# Nanobody replacements against a bacterial thioredoxin

The target was a bacterial thioredoxin.

Target sequence: MAGIQDVSSQAFDAVIRDSQVPVLVDFWADWCAPCKAMEPMLEEMNQLLGGRVRFVKVNVDEARQIAIRYQIQSVPTLLVFQAGRPVDTITGVPPRFTLRDRIEKHVL

Starting nanobody, numbered sequentially along the chain: QVQLQESGGGLVQAGGSLRLSCAASGNTFSIEVYGWYRQAPGKEREFVAGIEDGFTGYADSVKGRFTISRDNAKNTVYLQMNSLKPEDTAVYYCAAKLPNTLRFYWGQGTQVTVSS

Co-folded model of the target and the binder:
């Protein structure tokens, strides 16, 4: 899968801190069937917005402390970070239009 | 506060079929995710299949051979296993998750043995 990086707990803070654009983080797990169903939509968004938004994913079973820190209690959950801080949270699988609209609010 | 009991395991010849059942009791009305996992001797427990809100997902090793389904009226989830192979031999565990947690409740497991 091109473009969406799986980010370890070790690398997470640097990715969020050092990004020059907003970061969308896809929190997922192997057991999360809706997470897999959402992958094509996220890939499309990455193709459309990848220069203006950085897309990464985090496995909640492997990066437990990150999931706890941001109070991730369900997957899929999308967090948008800007300037090192979370600015939006989307739980569940949003409609494609809704996802794009929510992300674009943070681009400018 | 959720209890899970698996059944339907046993010995079957390669190429055969087996259907596992998992009956849930306790605070079952809000179970969000059911899953099946398996653990072969000397290996870590691995994901097999999951079901949530009509979405189903499978490990690559079982796609096309295994089918997960649920009967909400009976608080029961099933794993239909077809075209069984010796590498499917394992203890199979049912798992359930309630909303607003990433923790699972686990069943006791049922042994599936596939002879060549």

All structures and binding effects here were computed, and only experiments could confirm them.

## 1. Phe55Lys

Phe55, in the nanobody's CDR2, rested against Ala33, Pro34 and Ala37 on a target helix. Replacing it with lysine was predicted to be very harmful, and the starting design remained the baseline. The candidate had no reliable docked pose. Those target side chains are small and nonpolar, so they probably offered a charged amine nothing to make up for the water it would lose.

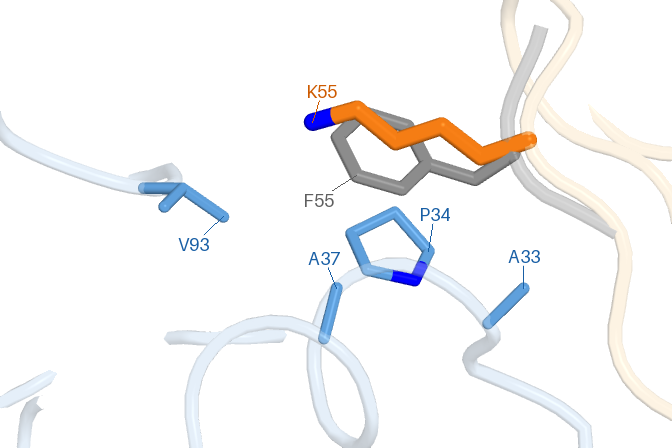
Phe55Lys overlaid on the baseline pose near target Ala33, Pro34 and Ala37, with the old side chain in gray, the new one in orange and target residues in blue. These views use one predicted model apiece and draw its polar contacts as dashes; the text counts only contacts that most of the models share.

## 2. Thr101Pro

In CDR3, Thr101 made a backbone-to-backbone hydrogen bond with the target's Gln73. Predicted binding was much weaker with proline, and the model could not place the nanobody with confidence. Proline has no amide hydrogen to donate and restricts the backbone's angles, either of which could have disrupted this pairing.

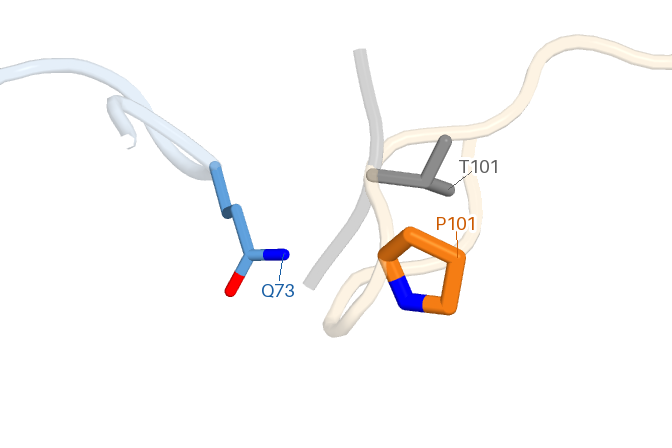
Thr101Pro overlaid on the baseline pose beside target Gln73.

## 3. Glu52Leu

Glu52, in CDR2, lay against the target's Pro34. Leucine here was predicted to be strongly harmful and left the binding geometry uncertain. A hydrophobic residue might seem a natural partner for proline, but the position may need an unbranched side chain with a polar tip, which leucine lacks.

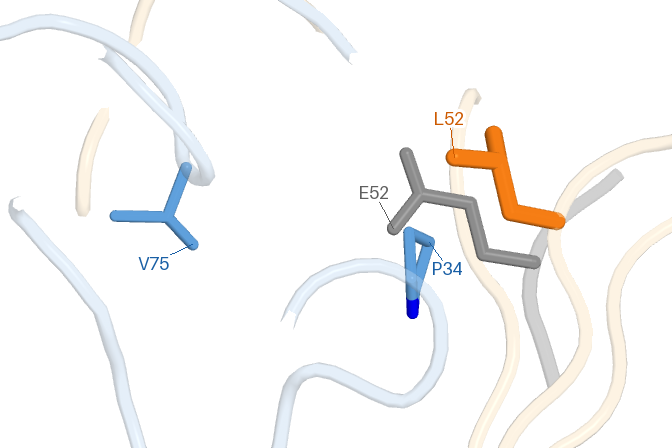
Glu52Leu with target Pro34 and Val75.

## 4. Phe104Tyr

Phe104 of CDR3 touched the target's Trp31, as did the nanobody's Val33, Phe47, Lys97 and Leu102. Tyrosine added only a hydroxyl, yet predicted binding became far weaker, with no dependable pose. The contacts did not explain such a large effect, although the cluster around Trp31 may have had little room for an extra polar group.

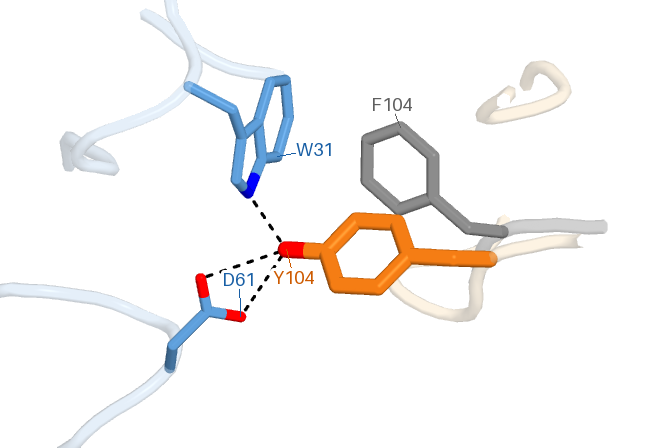
Phe104Tyr with target Trp31 and Asp61.

## 5. Glu52Gly

This candidate removed the CDR2 side chain that met the target's Pro34. Predicted binding was weaker, though the drop was smaller than with leucine. Again no convincing complex emerged. Glycine presumably gave up the Pro34 contact and loosened the loop, but without forcing an ill-fitting group into the space.

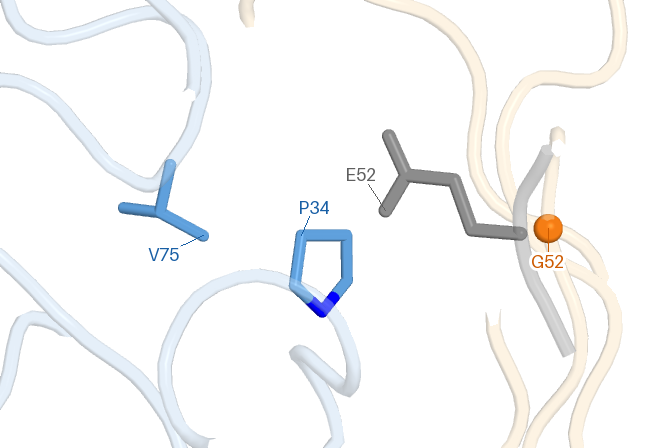
Glu52Gly overlaid on the baseline pose near target Pro34 and Val75.

## 6. Phe104Arg

Arginine took the place of the CDR3 ring that leaned on the target's Trp31. The replacement was predicted to be very harmful, and the nanobody's placement became doubtful. Arginine can stack on tryptophan, but here a flexible, charged side chain was apparently a poor substitute for a flat hydrocarbon ring.

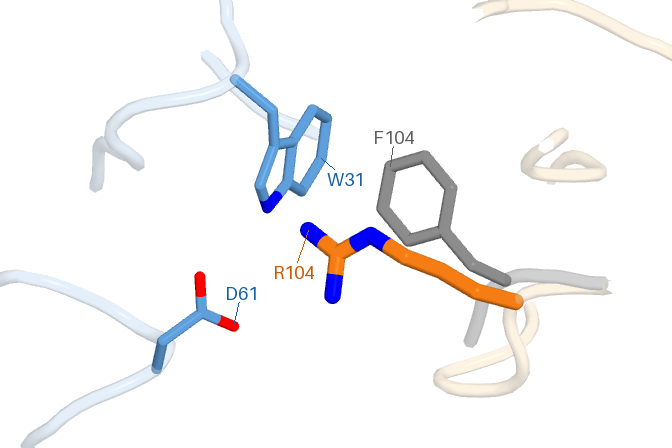
Phe104Arg overlaid on the baseline pose near target Trp31 and Asp61.

## 7. Glu52Thr

The nanobody's Glu52, next to the target's Pro34, became threonine. Predicted binding came out much weaker, without a trustworthy pose. Threonine is polar, but it is short and branches close to the backbone, so polarity without reach seemed insufficient. The starting design was still the baseline.

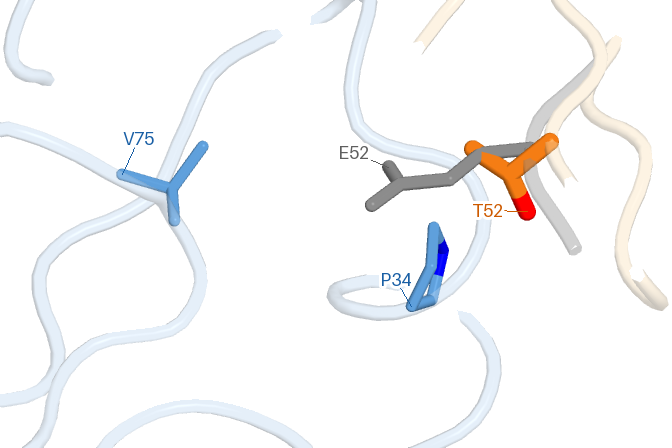
Glu52Thr overlaid on the baseline pose near target Pro34 and Val75.

## 8. Gly57Ile + Leu102Ser

Gly57 in CDR2 only grazed the target's Ala33, whereas Leu102 in CDR3 nestled among target Trp31, Val60, Gln73 and Ser74. The pair of replacements was predicted to be severely harmful, and no settled binding mode was found. Serine would have stripped nonpolar bulk from a well-surrounded position, a plausible cause. However, isoleucine added bulk elsewhere at the same time, and the effects could not be separated.

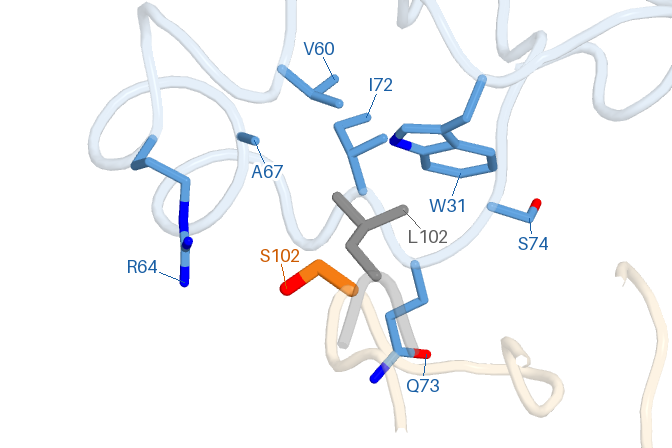
The Leu102Ser replacement overlaid on the baseline pose among target Trp31, Val60, Gln73 and Ser74.

## 9. Glu52Gln

Glutamine replaced the CDR2 glutamate that contacted the target's Pro34, exchanging a carboxylate for an amide. This was predicted to be helpful, and the candidate became the baseline.

Gln52 kept the Pro34 contact and added a hydrogen bond to the backbone of target Val75. Glutamine has the same reach as glutamate, but it can donate hydrogen bonds and costs less to pull out of water. A long, unbranched side chain with a neutral polar end would also explain why leucine, glycine and threonine fared poorly.

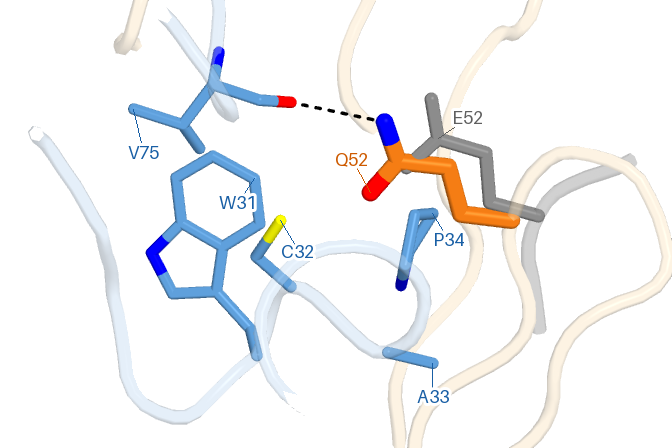
Glu52Gln with target Trp31, Cys32, Ala33, Pro34 and Val75.

## 10. Thr56Lys + Phe104Arg

On the Gln52 baseline, this candidate changed Thr56 of CDR2, which brushed the target's Ala33, and Phe104 of CDR3, which sat against its Trp31. Predicted binding was far weaker and the pose unreliable. Phe104Arg alone had done similar damage to the starting design, so it could account for the result. Little could be learned about Lys56.

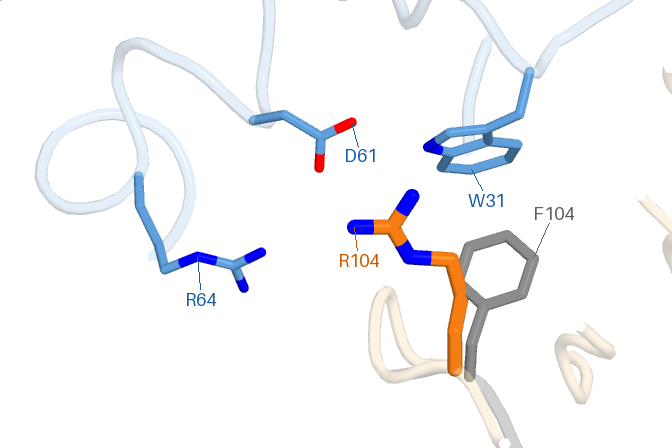
The Phe104Arg replacement with target Trp31, Asp61 and Arg64.

## 11. Leu102Ile

The nanobody's Leu102, in contact with target Trp31, Val60, Gln73 and Ser74, was exchanged for its isomer. Even this was predicted to be very harmful, leaving no well-defined complex. Isoleucine matches leucine in size and is similarly hydrophobic, but it branches one carbon nearer the backbone. The site therefore seemed to select for shape as well as nonpolar character.

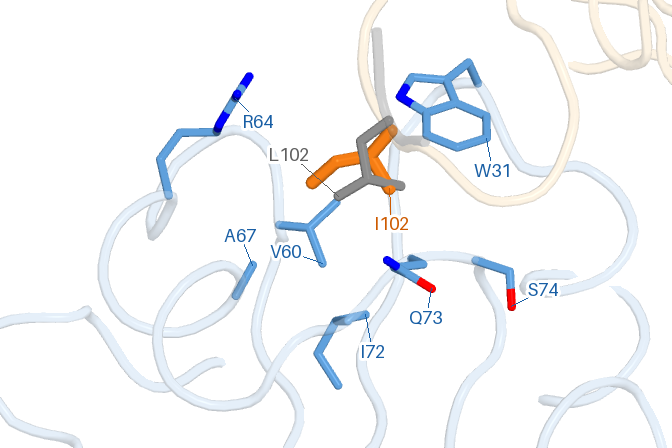
Leu102Ile among target Trp31, Val60, Ile72, Gln73 and Ser74.

## 12. Phe55Asn

Asparagine replaced the CDR2 ring covering the target's Ala33, Pro34 and Ala37. The result was much weaker predicted binding, so the baseline was unchanged.

Asn55 reached only Ala33. Elsewhere, the nanobody's Leu102 gained a contact with target Ile72, while Gln52 lost its hydrogen bond to the Val75 backbone. Taken with the lysine result, this suggested that the helix surface needed nonpolar cover, which a small amide could not supply.

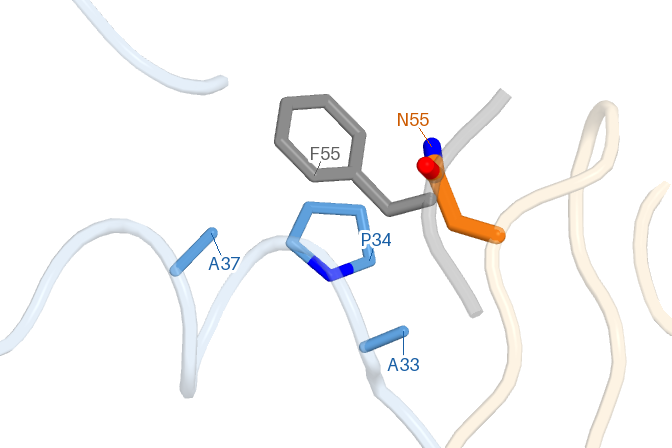
Phe55Asn with target Ala33, Pro34 and Ala37.

## 13. Thr101Ser + Leu102Ile

Neighbors in CDR3 changed together: Thr101, whose backbone bonded to the target's Gln73, and Leu102, which fitted against target Trp31, Val60, Gln73 and Ser74. The combination was predicted to be strongly harmful and could not be docked confidently. Serine can in principle keep a backbone hydrogen bond, and Leu102Ile had caused a large loss on its own. Serine evidently did not rescue it, but its own effect remained unknown.

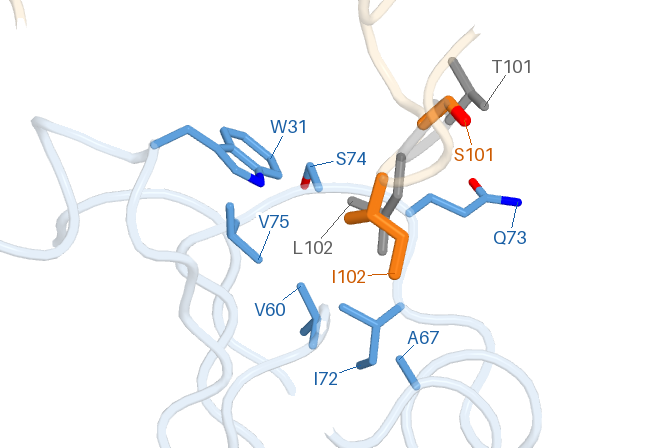
Thr101Ser + Leu102Ile with target Trp31, Val60, Gln73 and Ser74.

## 14. Leu102Arg + Phe104Leu

Both of these CDR3 residues bordered the target's Trp31, and Leu102 also met target Val60, Gln73 and Ser74. With both replaced, predicted binding was far weaker and the orientation of the nanobody was unresolved. Arginine brought charge to a largely nonpolar site, and leucine removed an aromatic face. Either could have been responsible, since neither was tried alone.

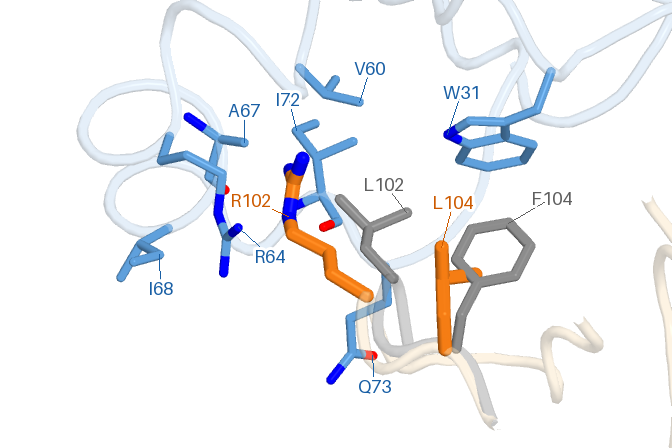
Leu102Arg + Phe104Leu overlaid on the baseline pose near target Trp31, Val60, Ile72 and Gln73.

## 15. Phe55Leu + Gly57Asn

In CDR2, Phe55 spanned the target's Ala33, Pro34 and Ala37, while Gly57 made only marginal contact with Ala33. Predicted binding was stronger with this pair, and both replacements joined Gln52 in the new baseline.

Leu55 still covered Ala33 and Pro34, though not Ala37. Asn57 pressed against Ala33 and hydrogen-bonded to the backbone of target Asp30. Leucine probably preserved enough nonpolar cover while asparagine filled space that glycine had left empty, but neither can be credited separately. Gln52 lost its bond to the target's Val75, so a better candidate did not require that bond.

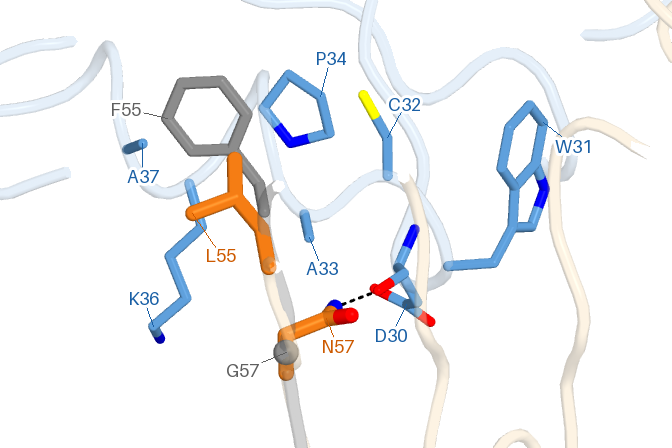
Phe55Leu + Gly57Asn with target Asp30, Ala33, Pro34 and Ala37.

## 16. Phe104Val

Valine replaced the CDR3 phenylalanine adjoining the target's Trp31. It was predicted to be very harmful and was not kept. Val104 made no consistent contact with the target, most likely because it was too short to reach the tryptophan. Together with tyrosine and arginine, it pointed to a need for a large ring without polar groups.

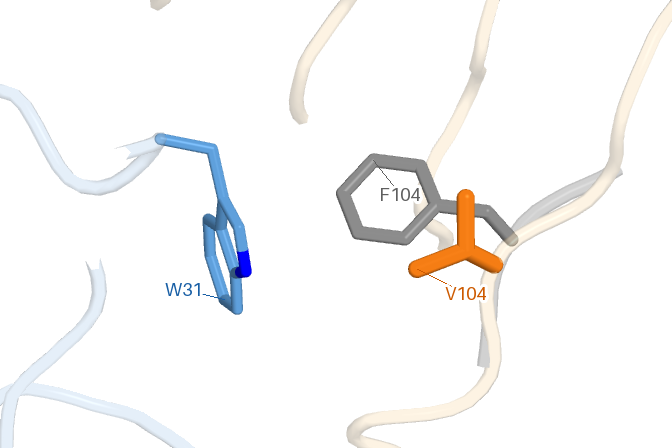
Phe104Val beside target Trp31.

## 17. Asn57Val

Asn57 in CDR2 touched the target's Ala33 and bonded to the backbone of its Asp30. Changing it to valine was predicted to be helpful, and this candidate became the baseline.

Val57 gave up the hydrogen bond but lay against target Trp31, Ala33 and Lys36. Broader nonpolar contact apparently outweighed a polar bond that water could also provide. This result made Leu102Ser the likelier culprit in candidate 8, although isoleucine is larger than valine and was never tried alone at position 57.

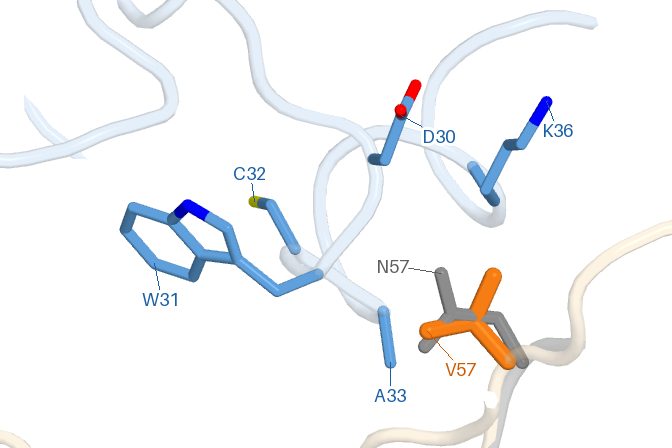
Asn57Val with target Asp30, Trp31, Ala33 and Lys36.

## The final design and what the target wants

Candidate 17 was the best overall, carrying Glu52Gln + Phe55Leu + Gly57Val relative to the start. Its predicted binding was much stronger than the starting design's, and its interface was modelled with confidence.

Final sequence: QVQLQESGGGLVQAGGSLRLSCAASGNTFSIEVYGWYRQAPGKEREFVAGIQDGLTVYADSVKGRFTISRDNAKNTVYLQMNSLKPEDTAVYYCAAKLPNTLRFYWGQGTQVTVSS

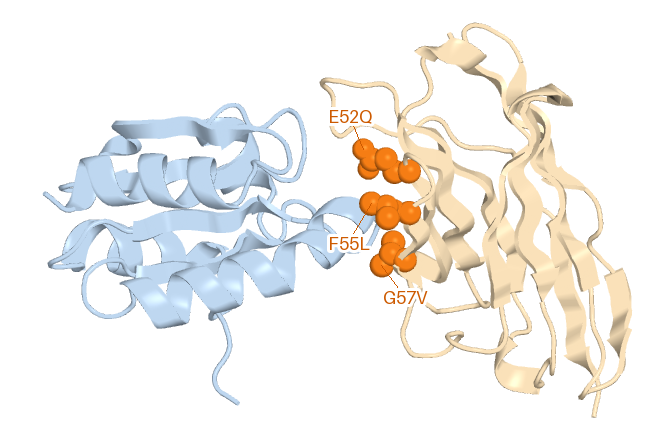
The whole final complex, with the target in pale blue, the nanobody in pale orange and side chains that differ from the start as orange spheres.

The predictions favored a closely fitted, mostly nonpolar surround for the target's Trp31. In the final model it came from the nanobody's Val33, Phe47, Val57, Lys97, Leu102 and Phe104, with Phe47 also touching target Asp30. Val33, Phe47 and Lys97 were never varied, so their preferences remained unknown. In CDR3, the predictions favored keeping leucine at 102, phenylalanine at 104 and a backbone at 101 able to pair with target Gln73.

All the gains came in CDR2, facing the target's Ala33 and Pro34. There the predictions favored glutamine's long, neutral, polar side chain at 52, a hydrophobic residue such as leucine or phenylalanine at 55, and a compact nonpolar valine at 57.

They disfavored short or branched residues at 52, polar or charged ones at 55, proline at 101, and a shorter or more polar side chain at 104. Even the seemingly conservative Leu102Ile and Phe104Tyr were predicted to be very harmful, so the models favored preserving the exact shape of the CDR3 side chains around the target's Trp31.